# Designing a minibinder for an ArsR/SmtB family regulator

The target is a metalloregulator ArsR/SmtB family transcription factor from Pseudonocardiaceae.

Target sequence: MRSDDAISAAGLFKALADPVRVQLVALVRQAPAGEACFCDLADEFDMPQSSLSHHLKILVTAGVLSRERRGTWSWYRIEPGPLETLESLLQPGGPFREHPEDMARRGRCD

Starting binder: GDDDDDDDDDDDEEELLRQLEELAAEFRRLFKKIIELAAALSSGGGGDEDLRREYERAMREFSQIAKELADLLRDLWRARS

Folding the sequences together gives this model.
């Protein structure tokens, strides 16, 4: 596992370190066709649209979501790489550990 | 015995990796729980106050786990740099 991957993953997790942003990701993931417009997302929250837009910008900047403007509203999708990468990076025996055999031996010395 | 390896860096990194795996399991569990709760709320459970409260709690717990993972990965990056 390269050190660049660890700092990139940390940025992705930091983008998810807010319950509003967690809900946004969940809503987009469940949306029909895997994408949701700002208007549909705004209906789920009781907050100013500028606050919601700020949260979405954080997720887009971190690479968790992609944004596409379609007329009046932006549409959001889950970026397929970052979340799959996070899941892969965190699995037991994943890239942070080099080999499951080595991890088992190091954890059971003596 | 033959423990001439007094290089403690491996032990510190091993502790970070162990903590990472524990947090990763909670991250995956909570994300799955959030997806299931969101689906339940959308499919007709939207007026269920207990379900919505559980959803909000799960989102807060997940965001805290994400924060801890971000901090831990930064520590791991520093240990390997």
């Amino acid at each position: 596992m390269r050190s660049d991957d660890a700092i990139s993953a940390a940025g992705l997790f930091k983008a998810l370190a807010d319950p509003v942003r967690v809900q946004l990701v969940a809503l987009v993931r469940q949306a029909p066709a895997g994408e949701a417009c700002f208007c549909d997302l705004a209906d789920e929250f009781d907050m100013p649209q500028s606050s919601l837009s700020h949260h979405l910008k954080i997720l887009v900047t971190a690479g968790v979501l992609s944004r596409e403007r379609r007329g009046t509203w932006s549409w959001y999708r889950i970026e397929p790489g970052p979340l799959e990468t996070l899941e892969s990076l965190l699995q037991p025996g994943g890239p942070f550990r080099e080999h499951p055999e080595d991890m088992a031996r190091r954890g059971r010395c003596d | 015995g033959d423990d001439d390896d007094d290089d403690d860096d491996d032990d510190d990194e091993e502790e970070l990796l162990r903590q990472l795996e524990e947090l990763a399991a909670e991250f995956r569990r909570l994300f799955k729980k959030i997806i299931e709760l969101a689906a339940a709320l959308s499919s007709g459970g939207g007026g269920d106050e207990d379900l919505r409260r559980e959803y909000e709690r799960a989102m807060r717990e997940f965001s805290q786990i994400a924060k801890e993972l971000a901090d831990l990965l930064r520590d791991l990056w520093r240990a390997r740099s």

All structures and binding changes here are computed predictions, not laboratory measurements.

## 1. A39Y+M59E+L69F

Does the A39Y+M59E+L69F variant enhance binding to the target?

Prediction: No, it greatly reduces binding. No reliable complex emerges. M59E puts charge against target P19, V22 and Q23, while the other mutations add bulk near target Q30 and F13. Any could be responsible.

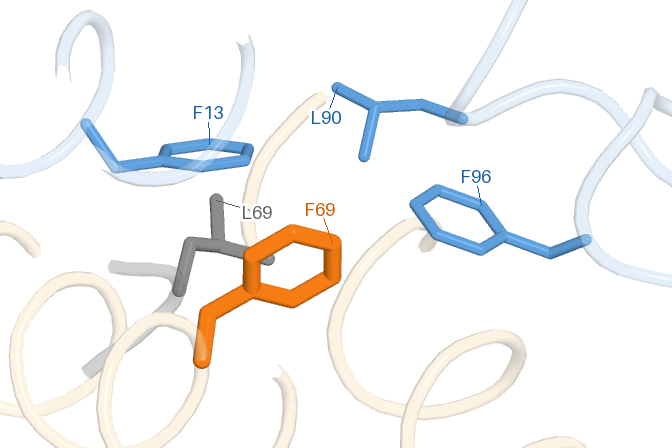
L69F with target F13, L90 and F96, showing the old side chain in gray, the new in orange and target residues in blue. In every panel, a dashed line is a polar contact in that particular model; the description keeps to bonds found in a majority of the models.

## 2. S63R+A70L

Does S63R+A70L bind more tightly than the best design so far, still the starting binder?

Prediction: No; binding is far weaker. The binding mode becomes uncertain. Both original side chains are small and lie against the target, S63 at A17, D18 and P19, and A70 at A10, F13 and K14. Larger ones may not fit.

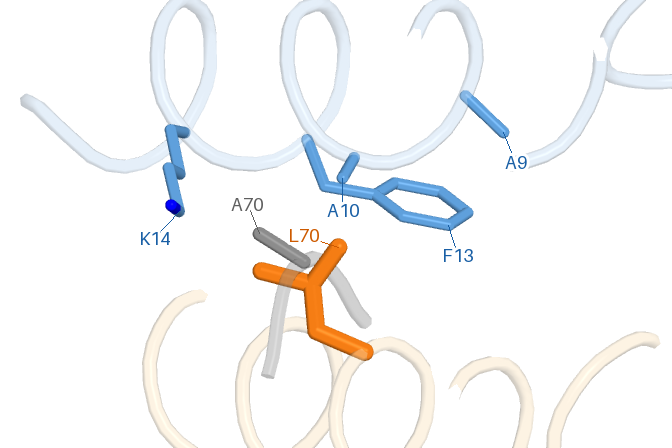
A70L with target A10, F13 and K14.

## 3. R18M+F62Y

Does R18M+F62Y gain or lose affinity?

Prediction: It loses much of its affinity. The model cannot place it reliably. Binder R18 only grazes target R97, whereas F62 rests on target V22, so tyrosine may bring a hydroxyl into a nonpolar spot.

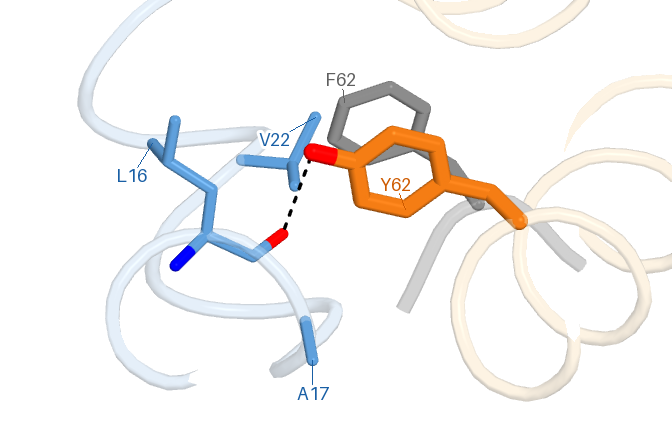
F62Y with target L16, A17 and V22.

## 4. E14W+W77I

Would E14W+W77I be worth keeping?

Prediction: Not especially; binding barely changes. Binder position 14 trades a salt bridge with target R97 for packing on H99. Position 77 keeps target I7 and exchanges S3 for A6, suggesting that tryptophan is dispensable there.

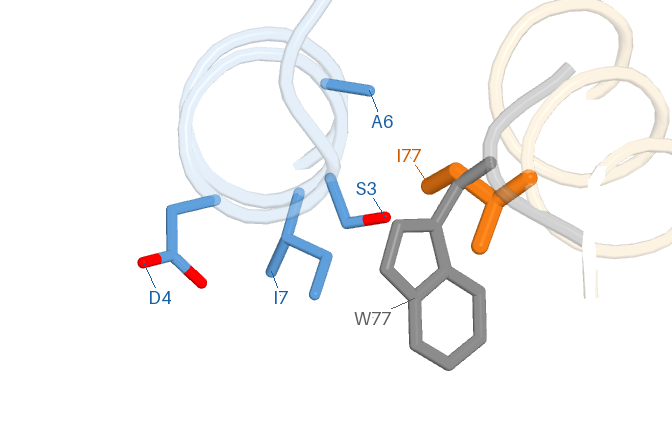
W77I with target S3, A6 and I7.

## 5. A38Q+F62Y

Does A38Q+F62Y leave binding unchanged?

Prediction: No, binding goes down sharply. No dependable arrangement is found. Binder A38 has only a marginal contact with target Q30. A second loss involving F62Y adds suspicion of the hydroxyl, although glutamine may contribute.

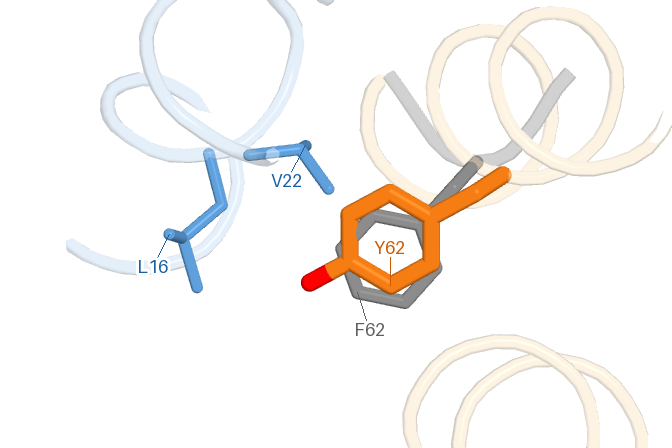
F62Y with target L16 and V22.

## 6. L17P+F31L

In which direction does L17P+F31L push binding?

Prediction: Downward. The docking is uncertain. Proline probably disturbs the binder's first helix where L17 meets target F96 and R97, and F31L removes an aromatic ring from target R29.

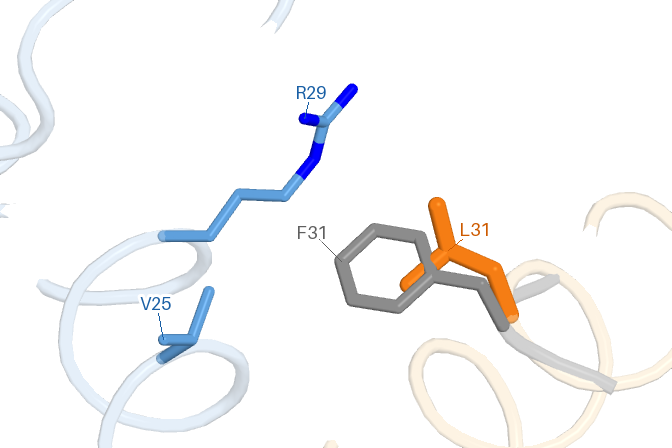
F31L with target V25 and R29.

## 7. S63A+W77A

Does S63A+W77A enhance binding?

Prediction: Yes, it enhances binding. Binder A63 keeps target A17, D18 and P19, while A77 keeps S3 but loses I7. Binder F27 also leaves target L16. These contacts do not explain the gain, though alanine favors helices. This becomes the best design so far.

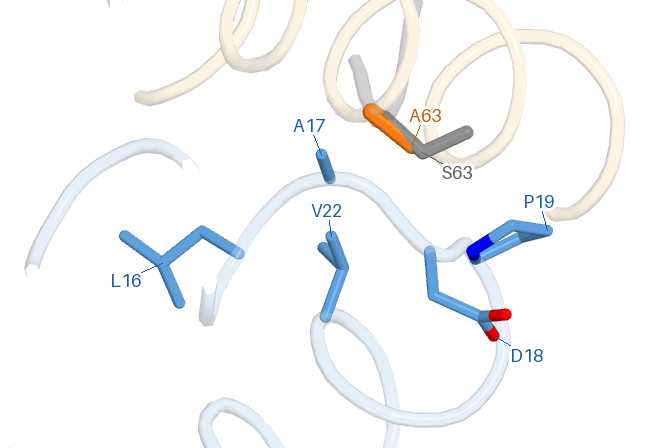
S63A with target A17, D18 and P19.

## 8. I35L+A39G+A66L

Does I35L+A39G+A66L bind more tightly than the best design so far?

Prediction: No; binding is much weaker. The complex is poorly defined. Leucine may crowd the space that binder A66 fills against target F13, L16 and A17. Glycine could also loosen the first helix, and I35L reshapes a contact with target R29.

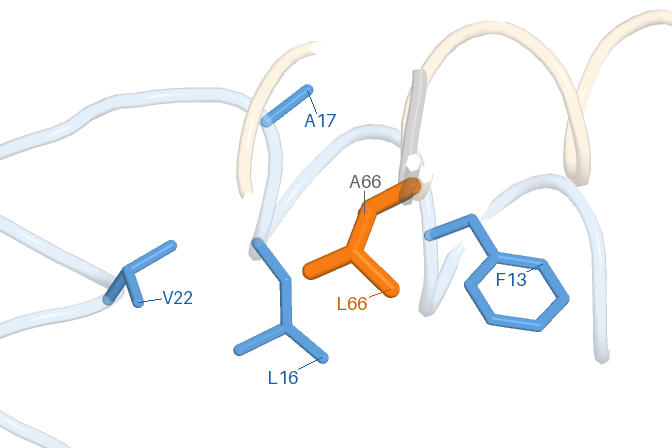
A66L with target F13, L16 and A17.

## 9. L20F+R28E+F62Y

Does L20F+R28E+F62Y gain or lose affinity?

Prediction: It loses affinity heavily. No convincing complex forms. Glutamate cannot replace the hydrogen bond that binder R28 donates to the target L90 backbone, and L20F adds bulk against target F96. F62Y again accompanies a large loss, but never appears alone.

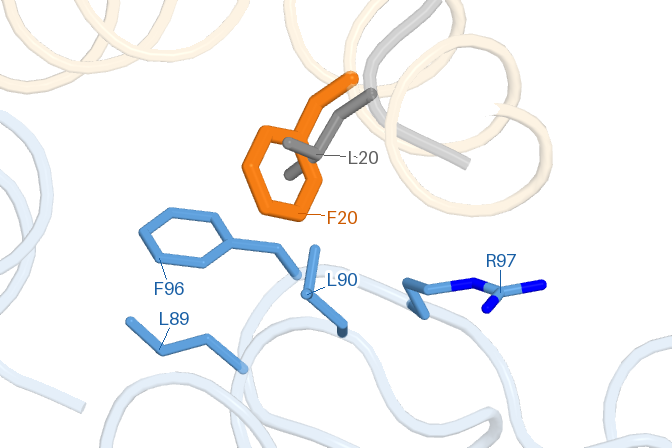
L20F with target L90, F96 and R97.

## 10. L20I+L69A+R80H

Would L20I+L69A+R80H be worth keeping?

Prediction: Not especially; binding hardly moves. Binder I20 leaves target F96, while A69 still reaches F13. H80 keeps the hydrogen bond to the target M1 backbone but loses that to F96. New packing elsewhere, including binder L76 on target M1, may compensate.

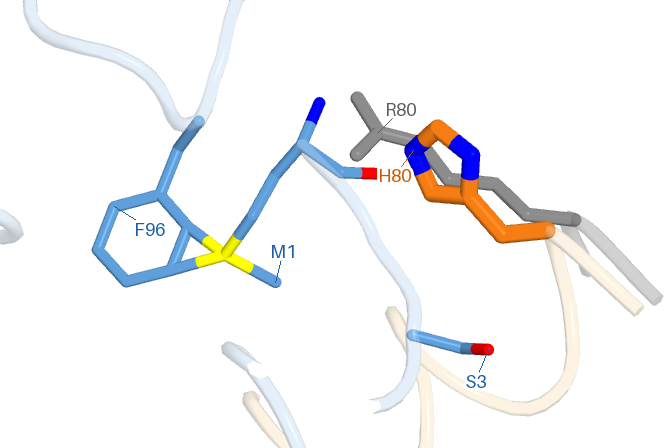
R80H with target M1, S3 and F96.

## 11. M59A+A70S

Does M59A+A70S leave binding unchanged?

Prediction: No, binding goes up. Binder S70 retains alanine's packing and adds a hydrogen bond to the target A10 backbone, plausibly gaining a polar contact with little extra bulk. Position 59 keeps target Q23 and shifts from V22 to P19. Both mutations are carried forward.

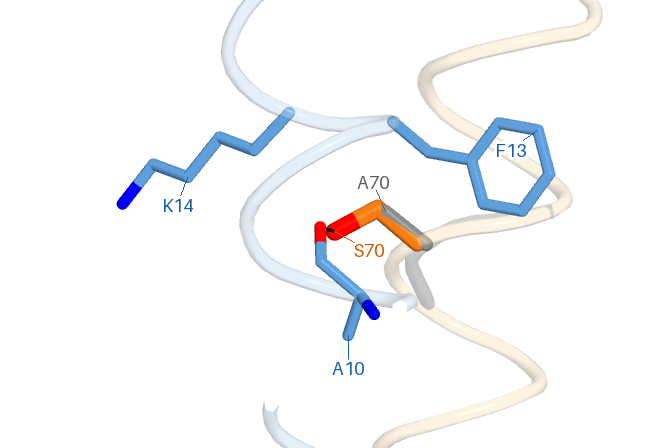
A70S with target A10, F13 and K14.

## 12. A38L+S81Q

In which direction does A38L+S81Q push binding?

Prediction: Upward. Where alanine only brushed the target, binder L38 settles against A26, L27 and Q30. Position 81 has no lasting contact before or after, so the added hydrophobic packing is the likelier cause. Both mutations stay.

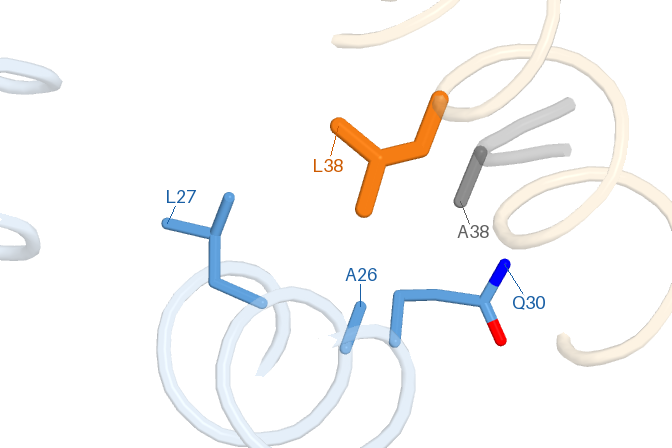
A38L with target A26, L27 and Q30.

## 13. E14Y+F31Y

Does E14Y+F31Y enhance binding?

Prediction: No, it reduces binding. Binder position 31 keeps target R29 but loses V25. The salt bridges from binder positions 14 and 21 to target R97 both disappear. Since variant 4 tolerates losing the first, the combined losses may be what matters.

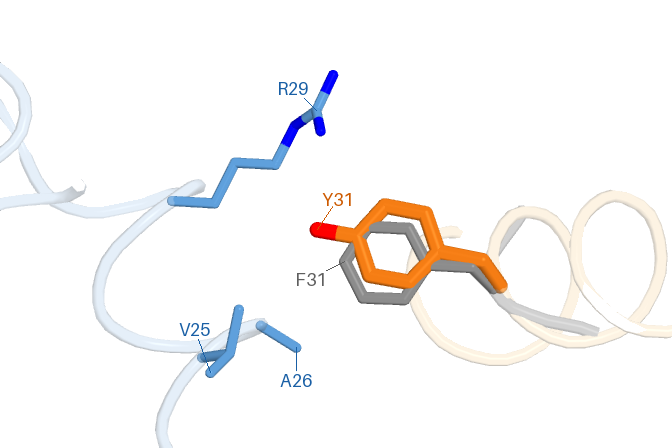
F31Y with target V25, A26 and R29.

## 14. L17R+F27H+L73W

Does L17R+F27H+L73W bind more tightly than the best design so far?

Prediction: No; binding is weaker. Binder R17 abandons target F96 and R97, perhaps repelled by the latter, and the E14 salt bridge goes too. The more polar H27 keeps target F13 but loses L16 and L90. W73 reaches target M1 and L89 while giving up F96.

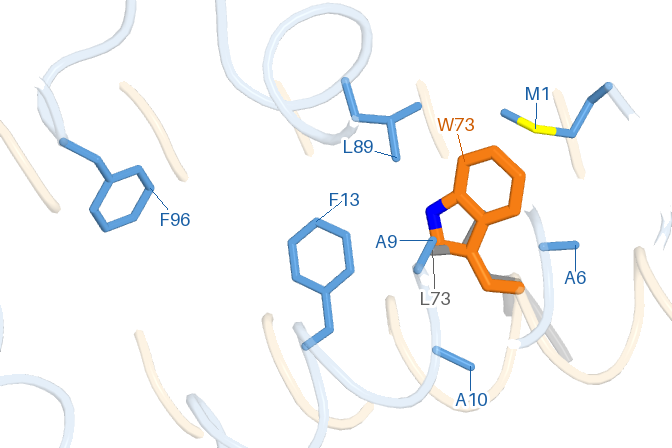
L73W with target M1, F13, L89 and F96.

## 15. E21D+A66G

Does E21D+A66G gain or lose affinity?

Prediction: It loses a great deal of affinity. Aspartate keeps the charge but seems too short to reach target R97, which also loses its bridge to binder E14. Glycine removes the methyl group resting on target L16 and A17 and may destabilize the second helix.

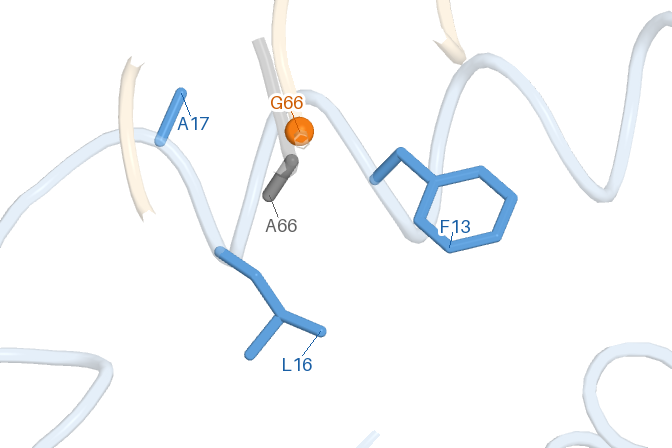
A66G with target F13, L16 and A17.

## 16. E22R+I35M+L69M

Would E22R+I35M+L69M be worth keeping?

Prediction: Yes, binding improves with it. Binder M35 adds target R29 to A26 and Q30, perhaps through its longer, flexible side chain. Nearby, binder S42 and the A39 backbone gain hydrogen bonds to target Q30. M69 stays on target F13, and R22 makes no persistent contact. All three are kept, their separate contributions unknown.

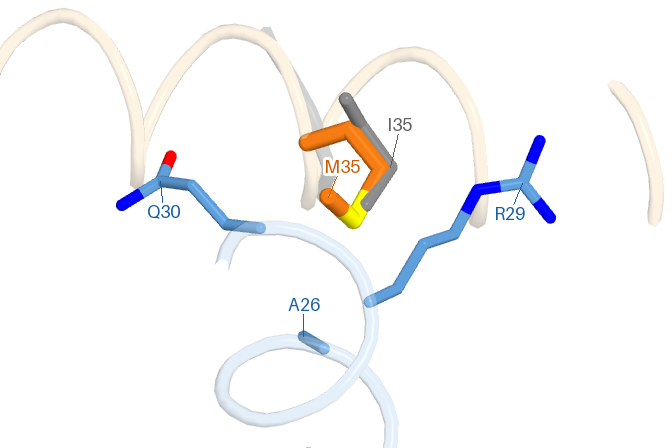
I35M with target A26, R29 and Q30.

## 17. E56N+R80L

Does E56N+R80L leave binding unchanged?

Prediction: Yes, essentially unchanged. Binder N56 gains a hydrogen bond to target Q23. L80 packs against target M1 and S3 but forfeits arginine's hydrogen bonds to the backbone of M1, F96 and E98. These effects may cancel.

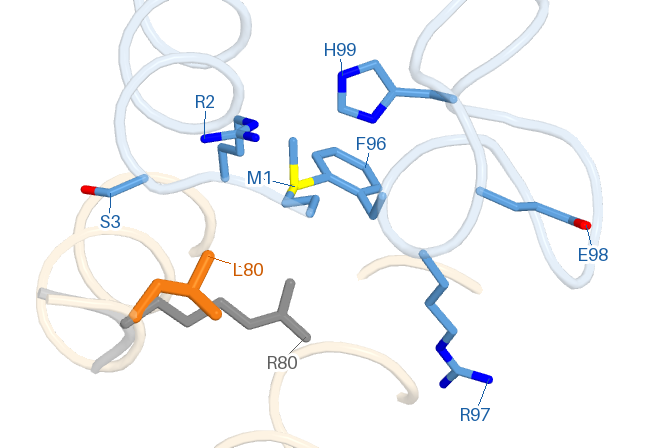
R80L with target M1, S3, F96 and E98.

## 18. K67Q+L73F

In which direction does K67Q+L73F push binding?

Prediction: Nowhere; it stays about level. Binder Q67 gains a hydrogen bond to target K14, and F73 adds target M1 and A6 to leucine's contacts. Why these additions bring no benefit is unclear, and neither mutation is kept.

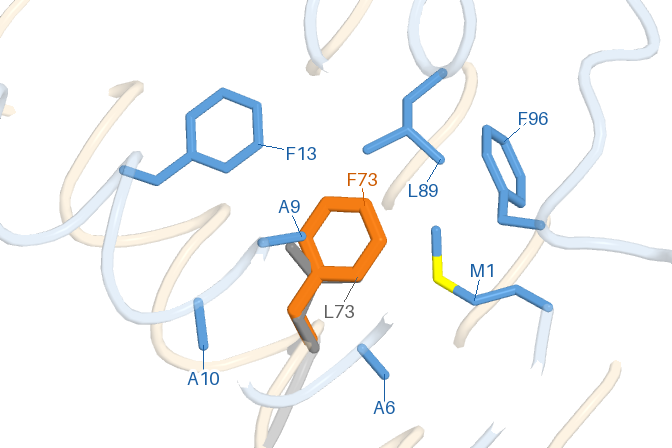
L73F with target M1, A6, F13 and F96.

## The final design

Variant 16 is the best overall, carrying E22R+I35M+A38L+M59A+S63A+L69M+A70S+W77A+S81Q. It is predicted to bind far better than the starting binder, with a confidently modelled interface.

Final binder: GDDDDDDDDDDDEEELLRQLERLAAEFRRLFKKIMELLAALSSGGGGDEDLRREYERAAREFAQIAKEMSDLLRDLARARQ

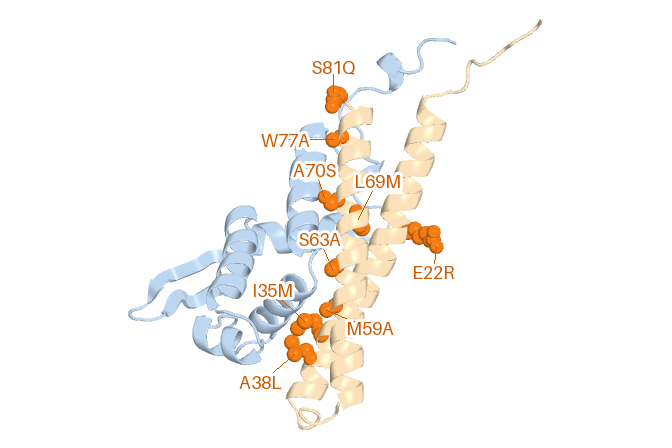
The final complex, with the target pale blue, the binder pale orange and side chains that differ from the start as orange spheres.

## What this target wants

Because mutations come in groups, these preferences are inferences.

The predictions favor a hydrophobic center: binder F27, M69 and L73 around target F13, L17 and L20 on target F96, and F62 on target L16 and V22. Along the first helix, they favor aromatic F31 on target R29, with longer nonpolar side chains, M35 and L38, around target A26 and Q30.

Where the second helix lies close to the target, they favor small residues: alanine at binder positions 59, 63 and 66, and serine at 70. Alanine also suffices at 77.

At the edges, they favor glutamates at binder positions 14 and 21 to pair with target R97, and hydrogen bonds from binder R28 to the target L90 backbone and from S42 to target Q30. Binder positions 73 and 80 appear to allow some variation.

The predictions disfavor variants with bulk at binder positions 63, 66 or 70, tyrosine at 62, a shorter acid at 21, charge at 17 or 59, or proline or glycine within the helices.